# A minibinder against a bacterial VWA domain

The target was a bacterial protein containing a von Willebrand factor A (VWA) domain, and the sequence used may cover only one domain of it.

Target sequence: MRRLPVFFVLDCSESMIGENLKKMTDGLQMIVGDLRKDPHALETAWVSVIAFAGVARTIVPLHEIASFYPPRLPVGGGTSLGAALRELTVQIDTQVRKTTHEAKGDWKPVVYLLTDGRPTDDTTAEVKRWKDHYASKVNLIAVGLGPSADLNILRQLTENVMLML

The site spanned helices and β-strands of the target, including the strand at its C-terminus. The 65-residue binder had an extended N-terminal segment, a long first helix, an aspartate-rich linker and a shorter second helix.

Starting design: MKIRIEFVPDSGGGNDIREIMKILLQLIKMVIRWYASKDDDDDDDDDDFSAEELRRILKKLVRAT

Predicted starting complex, target first:
């Protein structure tokens, strides 16, 4: 059976502390809880969580939803989007199953990038690398969380940009 | 061609991360359902969820909120 990988790449910078971080955590629980109610979704959906602030870290490697526990999201200074992209590409390369002569790989992953700010690191190399080698491998939906989100950089990563005002 | 989707709040109380997460959930469910409709012996390499289908679904979901 083919899996649908779903990656959550979550901005956990200081501006997200409090209500926004809680809403993201509650949202992850709601999504996984709802998907568990459908036996087909339970067998198909696999979820990963990557958090970024000053550094980027995979909190939950790609994991079946049956035993997914909502992670505690770290908090830190900075919005290292370049680091987040690099960490995401490592997870895509190592966790997503490719089609082989023996078996079909995973379905094309869905990636959710949620951020409320502007990058604080140099994103130039990682954005180019993303566009050249990864953008066609996944369905990336980028979500700008408020008026401070850098829409220009999000639009470089994907055509699917949502803005919460 | 570059297509942009923006979620524009229609009220001050209803446009937060909770509403976004609901849209993201519905997208996952629709993608799973779309792949389920193709889960037979059809091994076509073009059976990936298309960018145009993604765009159409997102637009529908944003309007439903």
């Amino acid at each position: 059976m083919r899996r649908l990988p779903v990656f959550f790449v979550l901005d956990c910078s200081e501006s997200m502390i409090g209500e926004n971080l809680k809403k993201m955590t509650d949202g992850l629980q709601m999504i996984v809880g709802d998907l568990r109610k459908d036996p087909h979704a339970l067998e198909t959906a696999w979820v990963s969580v990557i958090a970024f602030a000053g550094v980027a870290r995979t909190i939950v490697p790609l994991h079946e939803i049956a035993s997914f526990y909502p992670p505690r999201l770290p908090v830190g200074g900075g919005t290292s989007l370049g680091a987040a992209l690099r960490e995401l590409t490592v997870q895509i390369d190592t966790q997503v199953r490719k089609t082989t002569h023996e078996a079909k790989g995973d379905w094309k992953p869905v990636v959710y990038l949620l951020t409320d700010g502007r990058p604080t690191d140099d994103t130039t190399a990682e954005v180019k690398r993303w566009k050249d080698h990864y953008a066609s491998k996944v369905n990336l939906i980028a979500v700008g969380l408020g008026p401070s989100a850098d829409l220009n950089i999000l639009r470089q990563l994907t055509e699917n940009v949502m803005l919460m005002l | 061609m570059k297509i942009r989707i923006e979620f524009v709040p229609d009220s001050g109380g209803g446009n937060d991360i909770r509403e976004i997460m609901k849209i993201l959930l519905q997208l996952i469910k629709m993608v799973i359902r779309w792949y389920a409709s193709k889960d037979d012996d059809d091994d076509d390499d073009d059976d990936d969820f298309s960018a145009e289908e993604l765009r159409r679904i997102l637009k529908k979901l944003v309007r439903a909120t």

Nothing here was measured: every structure and every effect on binding is a prediction. Each mutant was made from the best design up to that point, called the working design, and compared with it. Mutations always refer to the binder.

## Helix 1 and the N-terminal segment

The first mutant, I32L, altered a helix 1 residue that rested against target L4 and A41. It was predicted to keep the affinity of the starting design, which stayed in place. Leucine held both contacts and reached target T44, suggesting that either isomer suited this patch.

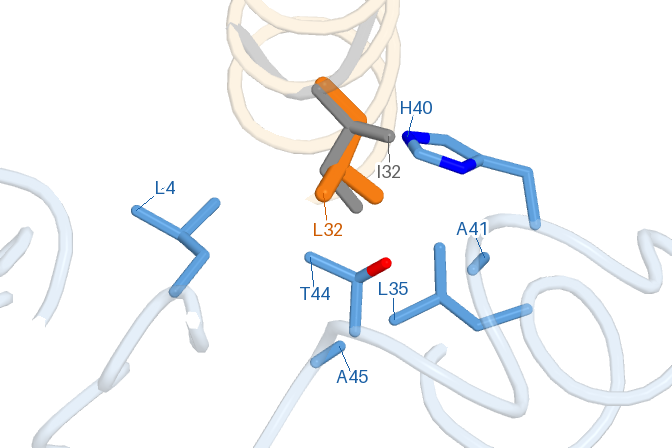
I32L near target L4, A41 and T44, with the old side chain gray, the new one orange and target residues blue. The close-ups each come from a single predicted structure, whose polar contacts are dashed; the text goes by what most predictions agree on, which may be fewer bonds.

E6I/D10R/D16P replaced three acidic residues. Binder E6 had formed a salt bridge with target R155, D10 had no stable partner, and D16, in helix 1, had paired with target K23. Binding-wise, the mutant was predicted to be improved, and it became the working design. Binder I6 lay against target M162 and made backbone hydrogen bonds to V161 and L163. Binder R10 and P16 both touched target M164, and R10 hydrogen-bonded to the backbone of target L165. Shifted strand pairing and nonpolar contact may have outweighed the lost salt bridges, though no single mutation could be credited.

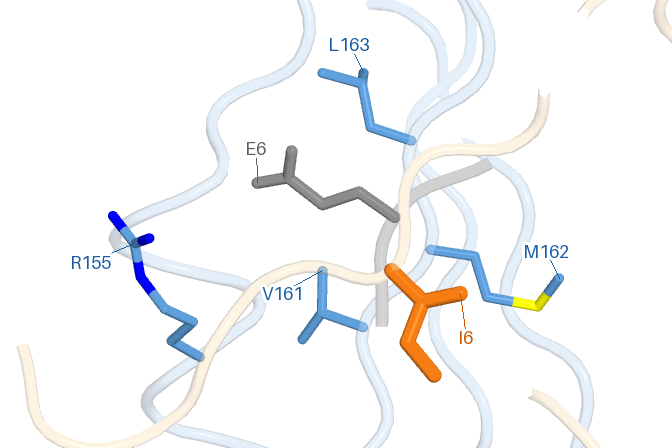
E6I beside target R155, V161, M162 and L163.

## The linker

D45P changed a linker residue with no lasting target contact. The model indicated unaltered binding, and the mutation was not kept. Proline found no partner either, so its rigidity probably mattered little here.

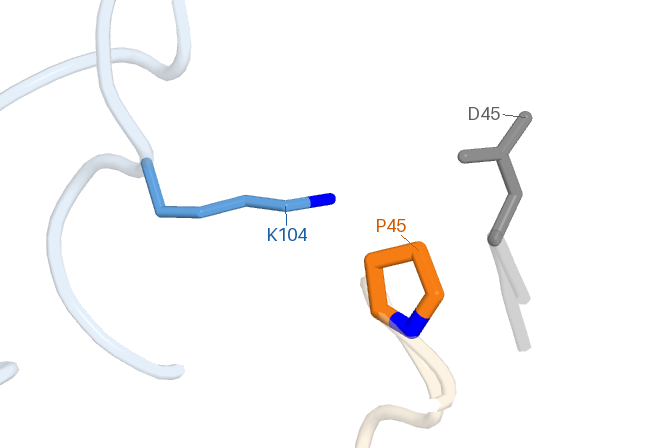
D45P near target K104, with the old binder overlaid on the new pose.

S50R, just before helix 2, also replaced a residue that stayed clear of the target. For this binder it was predicted to be binding-neutral, and it was set aside. The arginine likewise engaged nothing on the target.

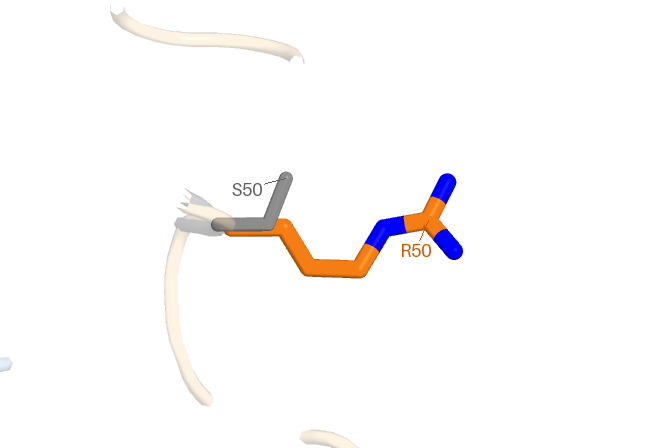
S50R, with no target residue near enough to draw.

## The face of helix 1

M21E/L25S/D47N changed two helix residues and one in the linker. Binder M21 had covered target M24, G27 and I31, and L25 had met target I31, D34 and L35. Binder D47 had formed salt bridges with target R2 and K104 and leaned on W107. With these mutations, the binder likely ranked below the working design, which was retained. Binder E21 lost target M24, S25 made only a hydrogen bond to target D34, and N47 disengaged. Either lost nonpolar contact or lost charge pairing could have been responsible.

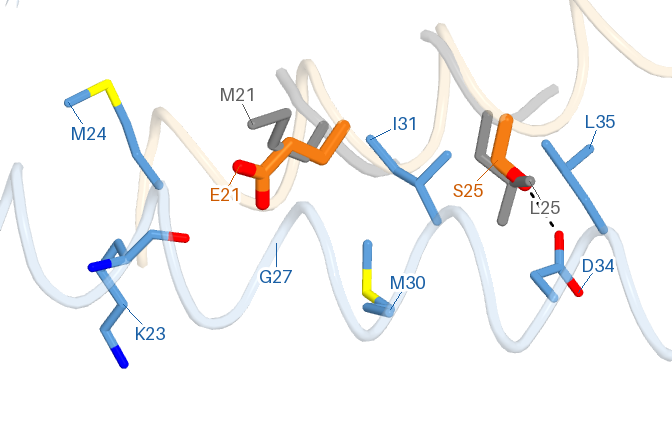
M21E and L25S facing target M24, G27, I31, D34 and L35.

I28M altered a residue nestled among target V6, L35 and Y112. The mutant was expected to match the working design in affinity and was not adopted. Methionine kept those neighbours and added target I31, apparently filling the hydrophobic space about as well.

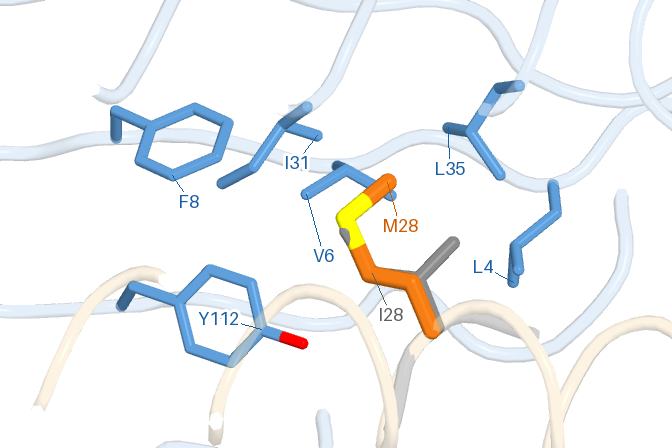
I28M among target V6, I31, L35 and Y112.

In M1L/N15Q/L25E, binder M1 had been free of the target, N15 had hydrogen-bonded to target E19 and touched K23, and L25 had met target I31, D34 and L35. Predicted binding was unchanged, so the working design stood. Binder L1 grazed target R155, and Q15 moved its hydrogen bond to target N20. Binder E25 kept target I31 but sat near the like-charged D34, whose salt bridge with binder K29 disappeared. Position 25 seemed to tolerate charge, unless the other mutations compensated.

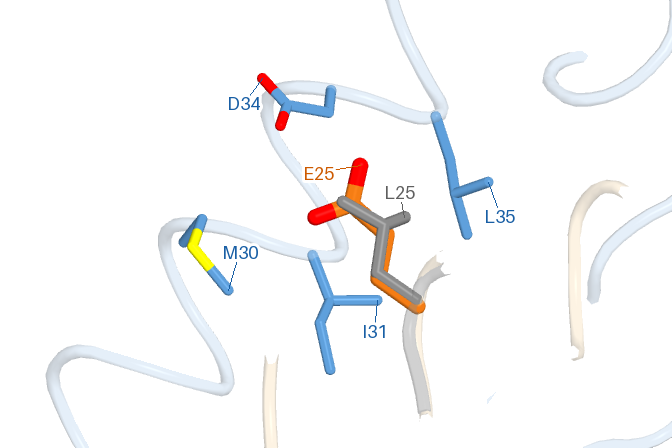
L25E beside target M30, I31, D34 and L35.

## The approach to helix 2

F49I changed a linker residue whose backbone had hydrogen-bonded to target N139. The model indicated improved binding, and this mutant became the working design. Isoleucine itself only brushed target N139, but binder D48 gained a hydrogen bond to the backbone of target K108, and binder R55 gained one to target N160. Binder L54 and L58 lost touch with that asparagine. The benefit may have been indirect, through a resettling of the linker and helix 2.

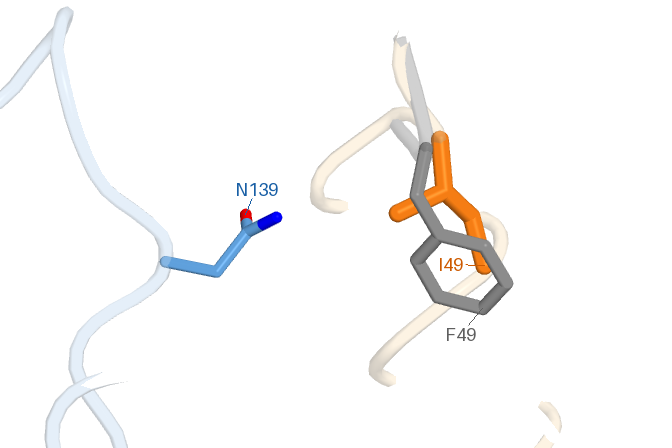
F49I next to target N139.

D47S removed the carboxylate that paired with target R2 and K104, on a residue that also touched target W107. It was computed to be binding-neutral and was not carried forward. Serine kept only a faint contact with target W107, while binder D46 took up a salt bridge with target K104. Neighbouring aspartates could apparently stand in for one another.

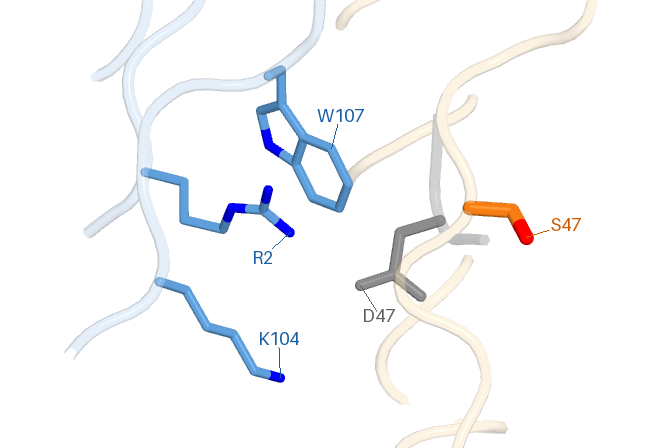
D47S near target R2, K104 and W107.

## The helical groove and the C-terminal strand

M21E, this time alone, replaced the methionine lying over target M24, G27 and I31. The binder likely ranked below the working design, and the mutation was dropped. Glutamate retained only target G27, and binder L24, L27 and I28 all lost contact with target Y112. A charge on this nonpolar surface probably displaced the helix, which could also account for the result of M21E/L25S/D47N.

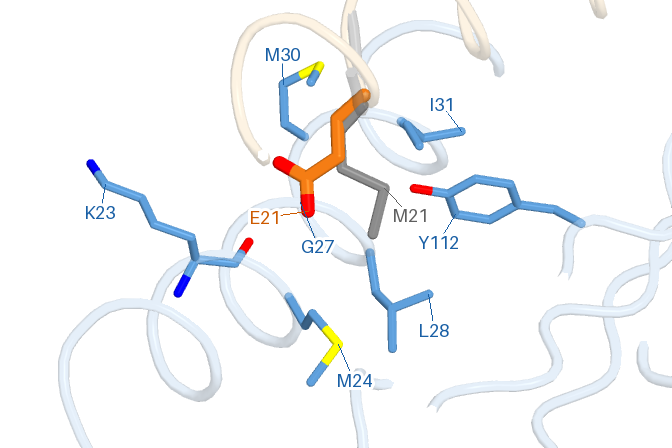
M21E with target M24, G27, I31 and Y112.

V8S altered an N-terminal residue that sat against target M162 and M164 and paired through its backbone with target L163. The mutant was predicted to lose affinity and was discarded. Serine made just a glancing contact with target L165, and the backbone bond between binder I6 and target V161 gave way to one from binder I5. Valine favors β-structure and could cover the methionines, so it probably helped hold the strand in register.

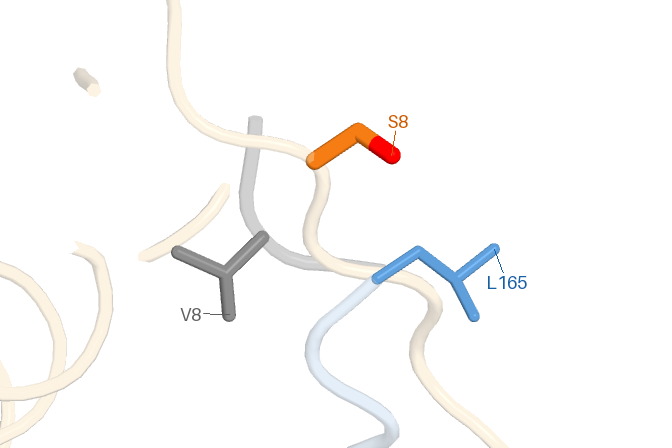
V8S near target L165, with the old binder overlaid on the new pose.

## Helix 2 and the flanks of the site

A51S changed a helix 2 residue that lightly touched target N139 and N160. Binding-wise, the prediction was unchanged, and so was the working design. Serine stayed just as peripheral. Binder D47 lost its contacts with target R2, K104 and W107, again suggesting that they were dispensable.

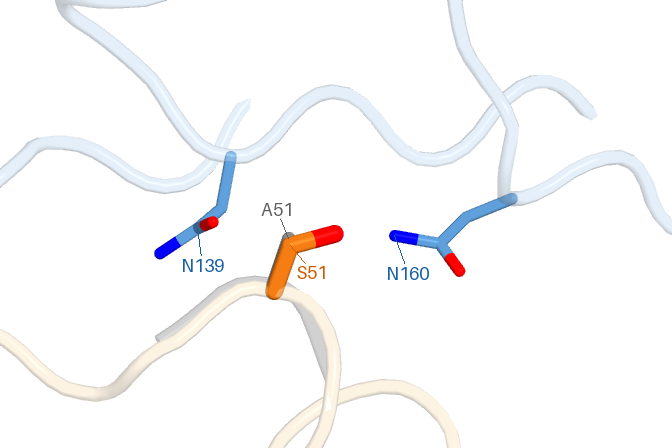
A51S beside target N139 and N160.

I5Y/Y35V/R55W spanned three regions. Binder I5 had nestled against target L151, R155 and V161, Y35 had rested on target W107, and R55 had hydrogen-bonded to target N160 and the backbone of E159. The model indicated severely impaired binding, and the mutant was rejected. Binder Y5 touched target V161 and L163 but left L151 and R155. Binder V35 still met target W107, and W55 lay against target N160 without the hydrogen bonds. A poorly fitting ring at 5 or lost polar bonds at 55 were plausible causes, but neither was tested alone.

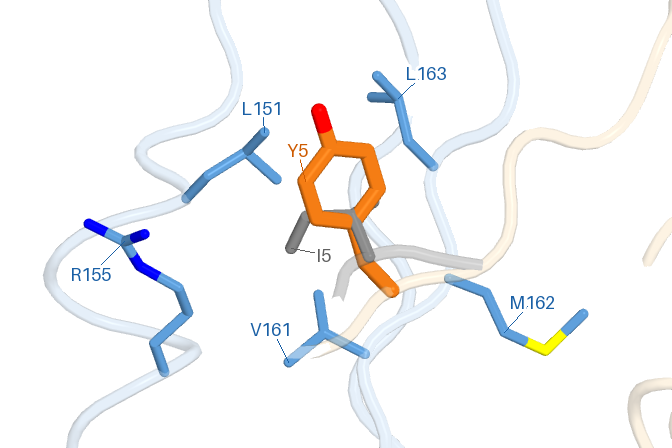
I5Y among target L151, R155, V161 and L163.

In L24E/Y35E/D42R, binder L24 had touched target Y112 and hydrogen-bonded to it through the backbone. Binder Y35 had rested on target W107, and the backbone of D42 had bonded to target K104. The combination was predicted to be binding-neutral and was not kept. Both glutamates preserved the old contacts, while binder R42 only skimmed target K104. The backbone bond at 24 needed no particular side chain, which may partly explain the tolerance.

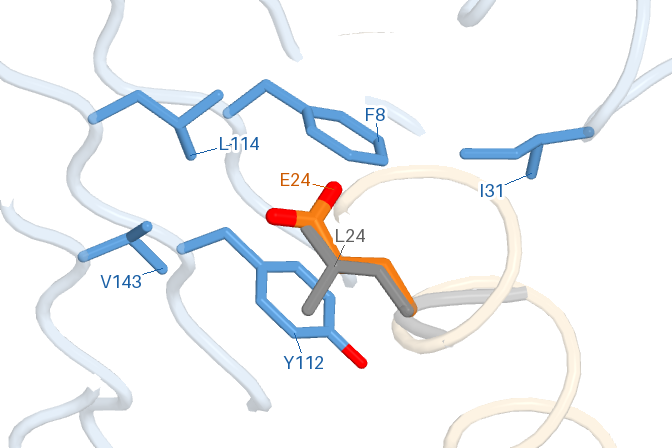
L24E near target F8, I31, Y112, L114 and V143.

## The strand, helix 1 and the linker

V8I/M21H/L24Q changed the binder residues that contacted, respectively, target M162, L163 and M164; target M24, G27 and I31; and target Y112. With these mutations, the binder likely ranked below the working design, which stayed. Binder I8 and H21 kept their partners, but Q24 lost the backbone bond to target Y112, and binder R55 lost its bond to target N160. A polar side chain at 21 may again have been costly, although the mutations were not separated.

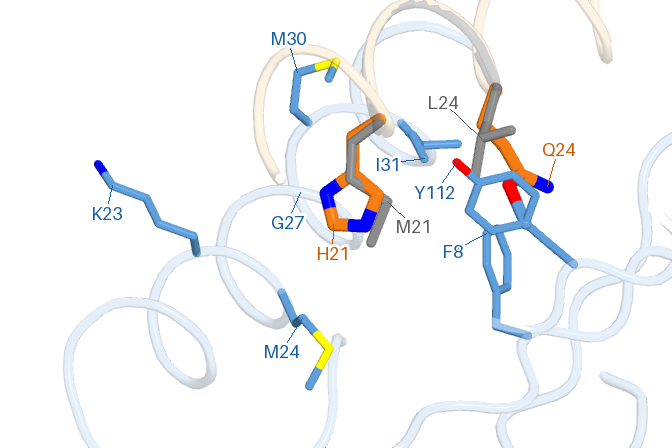
M21H and L24Q near target M24, G27, I31 and Y112.

D48N neutralized a linker residue that touched target K108 and hydrogen-bonded to its backbone. The mutant was predicted to keep the same affinity and was not adopted. Asparagine made the same contacts, so the charge seemed unnecessary.

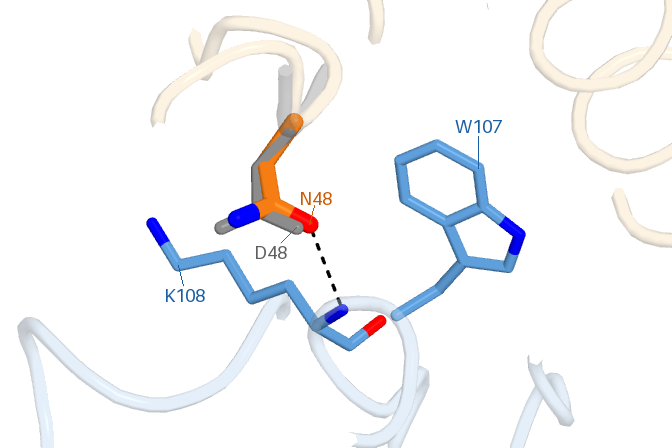
D48N beside target W107 and K108.

In R4Q/F7Y/I28M, binder R4 had grazed target E159 and V161, F7 had lain on target L163, and I28 had sat among target V6, L35 and Y112. Modelled binding was unchanged, leaving the working design in place. Binder Q4 made no lasting contact, Y7 kept target L163, and M28 again added target I31. The nonpolar contacts survived, which probably explained the tie.

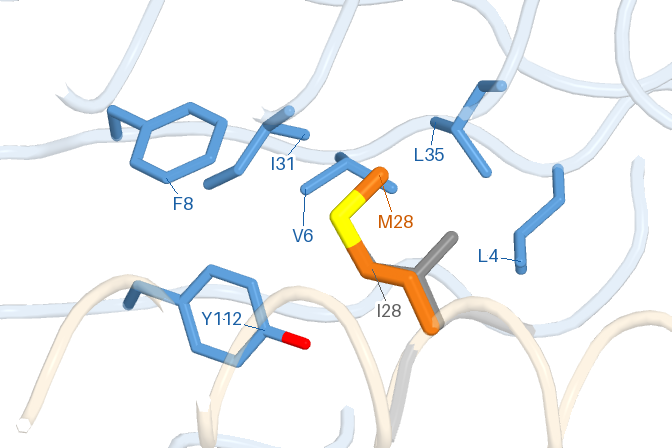
I28M surrounded by target V6, I31, L35 and Y112.

I3L/I6V/I17V changed three isoleucines. Binder I3 had touched target R155, and I6 had covered target M162 while pairing with the backbone of V161 and L163. Binder I17 had fitted among target N20, K23, M24 and L145. The model indicated impaired binding, and the mutations were dropped. Binder L3 disengaged, V6 kept its backbone bonds but lost target M162, and V17 retained its neighbours. Together, the changes probably buried less nonpolar surface.

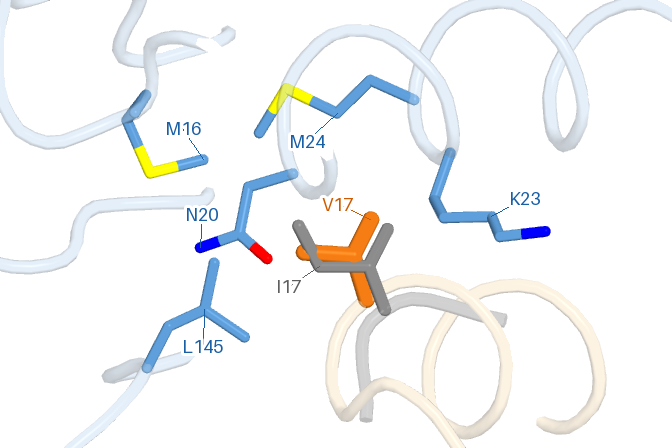
I17V among target N20, K23, M24 and L145.

I32L was tried again on the current working design, where the isoleucine still touched target L4 and A41. It was once more predicted to be binding-neutral and was not kept. Leucine added target T44 as before, with no evident benefit.

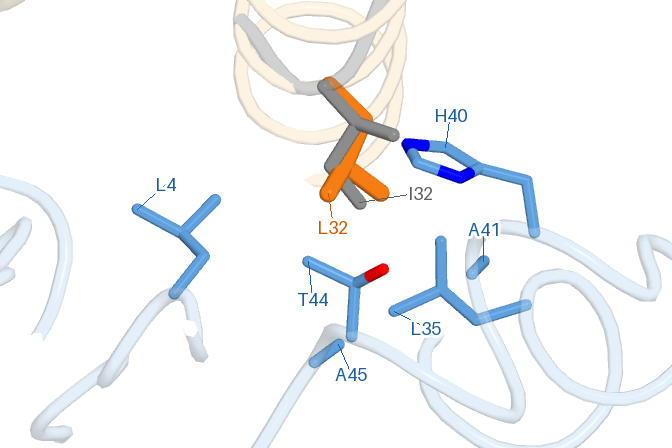
I32L next to target L4, A41 and T44.

## The whole interface

The best design overall carried E6I/D10R/D16P/F49I. It was predicted to bind far better than the starting design, with a confidently modelled interface.

Final design: MKIRIIFVPRSGGGNPIREIMKILLQLIKMVIRWYASKDDDDDDDDDDISAEELRRILKKLVRAT

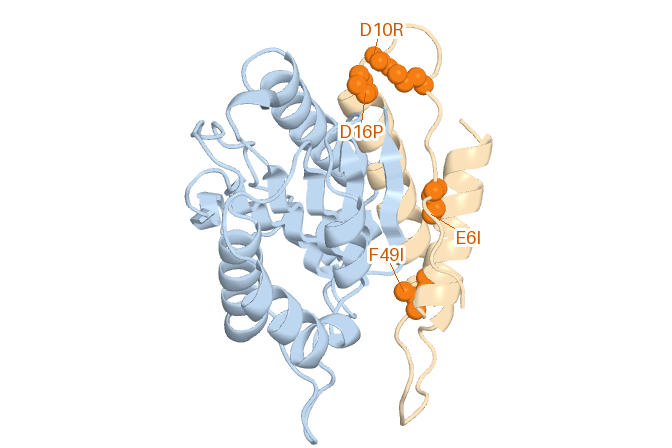
The final complex, with the target pale blue, the binder pale orange and side chains that differ from the start as orange spheres.

The predictions favored a binder that paired its backbone with target V161 and L163 and covered the surrounding nonpolar surface. Branched hydrophobic residues at binder positions 5, 6 and 8 suited this role, with the clearest evidence for V8. Along helix 1, they favored methionine at 21 over target M24, G27 and I31, isoleucine or methionine at 28, and isoleucine or leucine at 32. Binder positions 24, 25 and 35 accepted glutamate in combined mutants. The linker's individual charges mattered little, whereas isoleucine was preferred to phenylalanine at 49.

The predictions argued against serine at binder position 8 and glutamate, or possibly other polar residues, at 21. On evidence from combined mutants only, they also discouraged bulky aromatics at 5 and 55 and exchanging the isoleucines at 3, 6 and 17 together.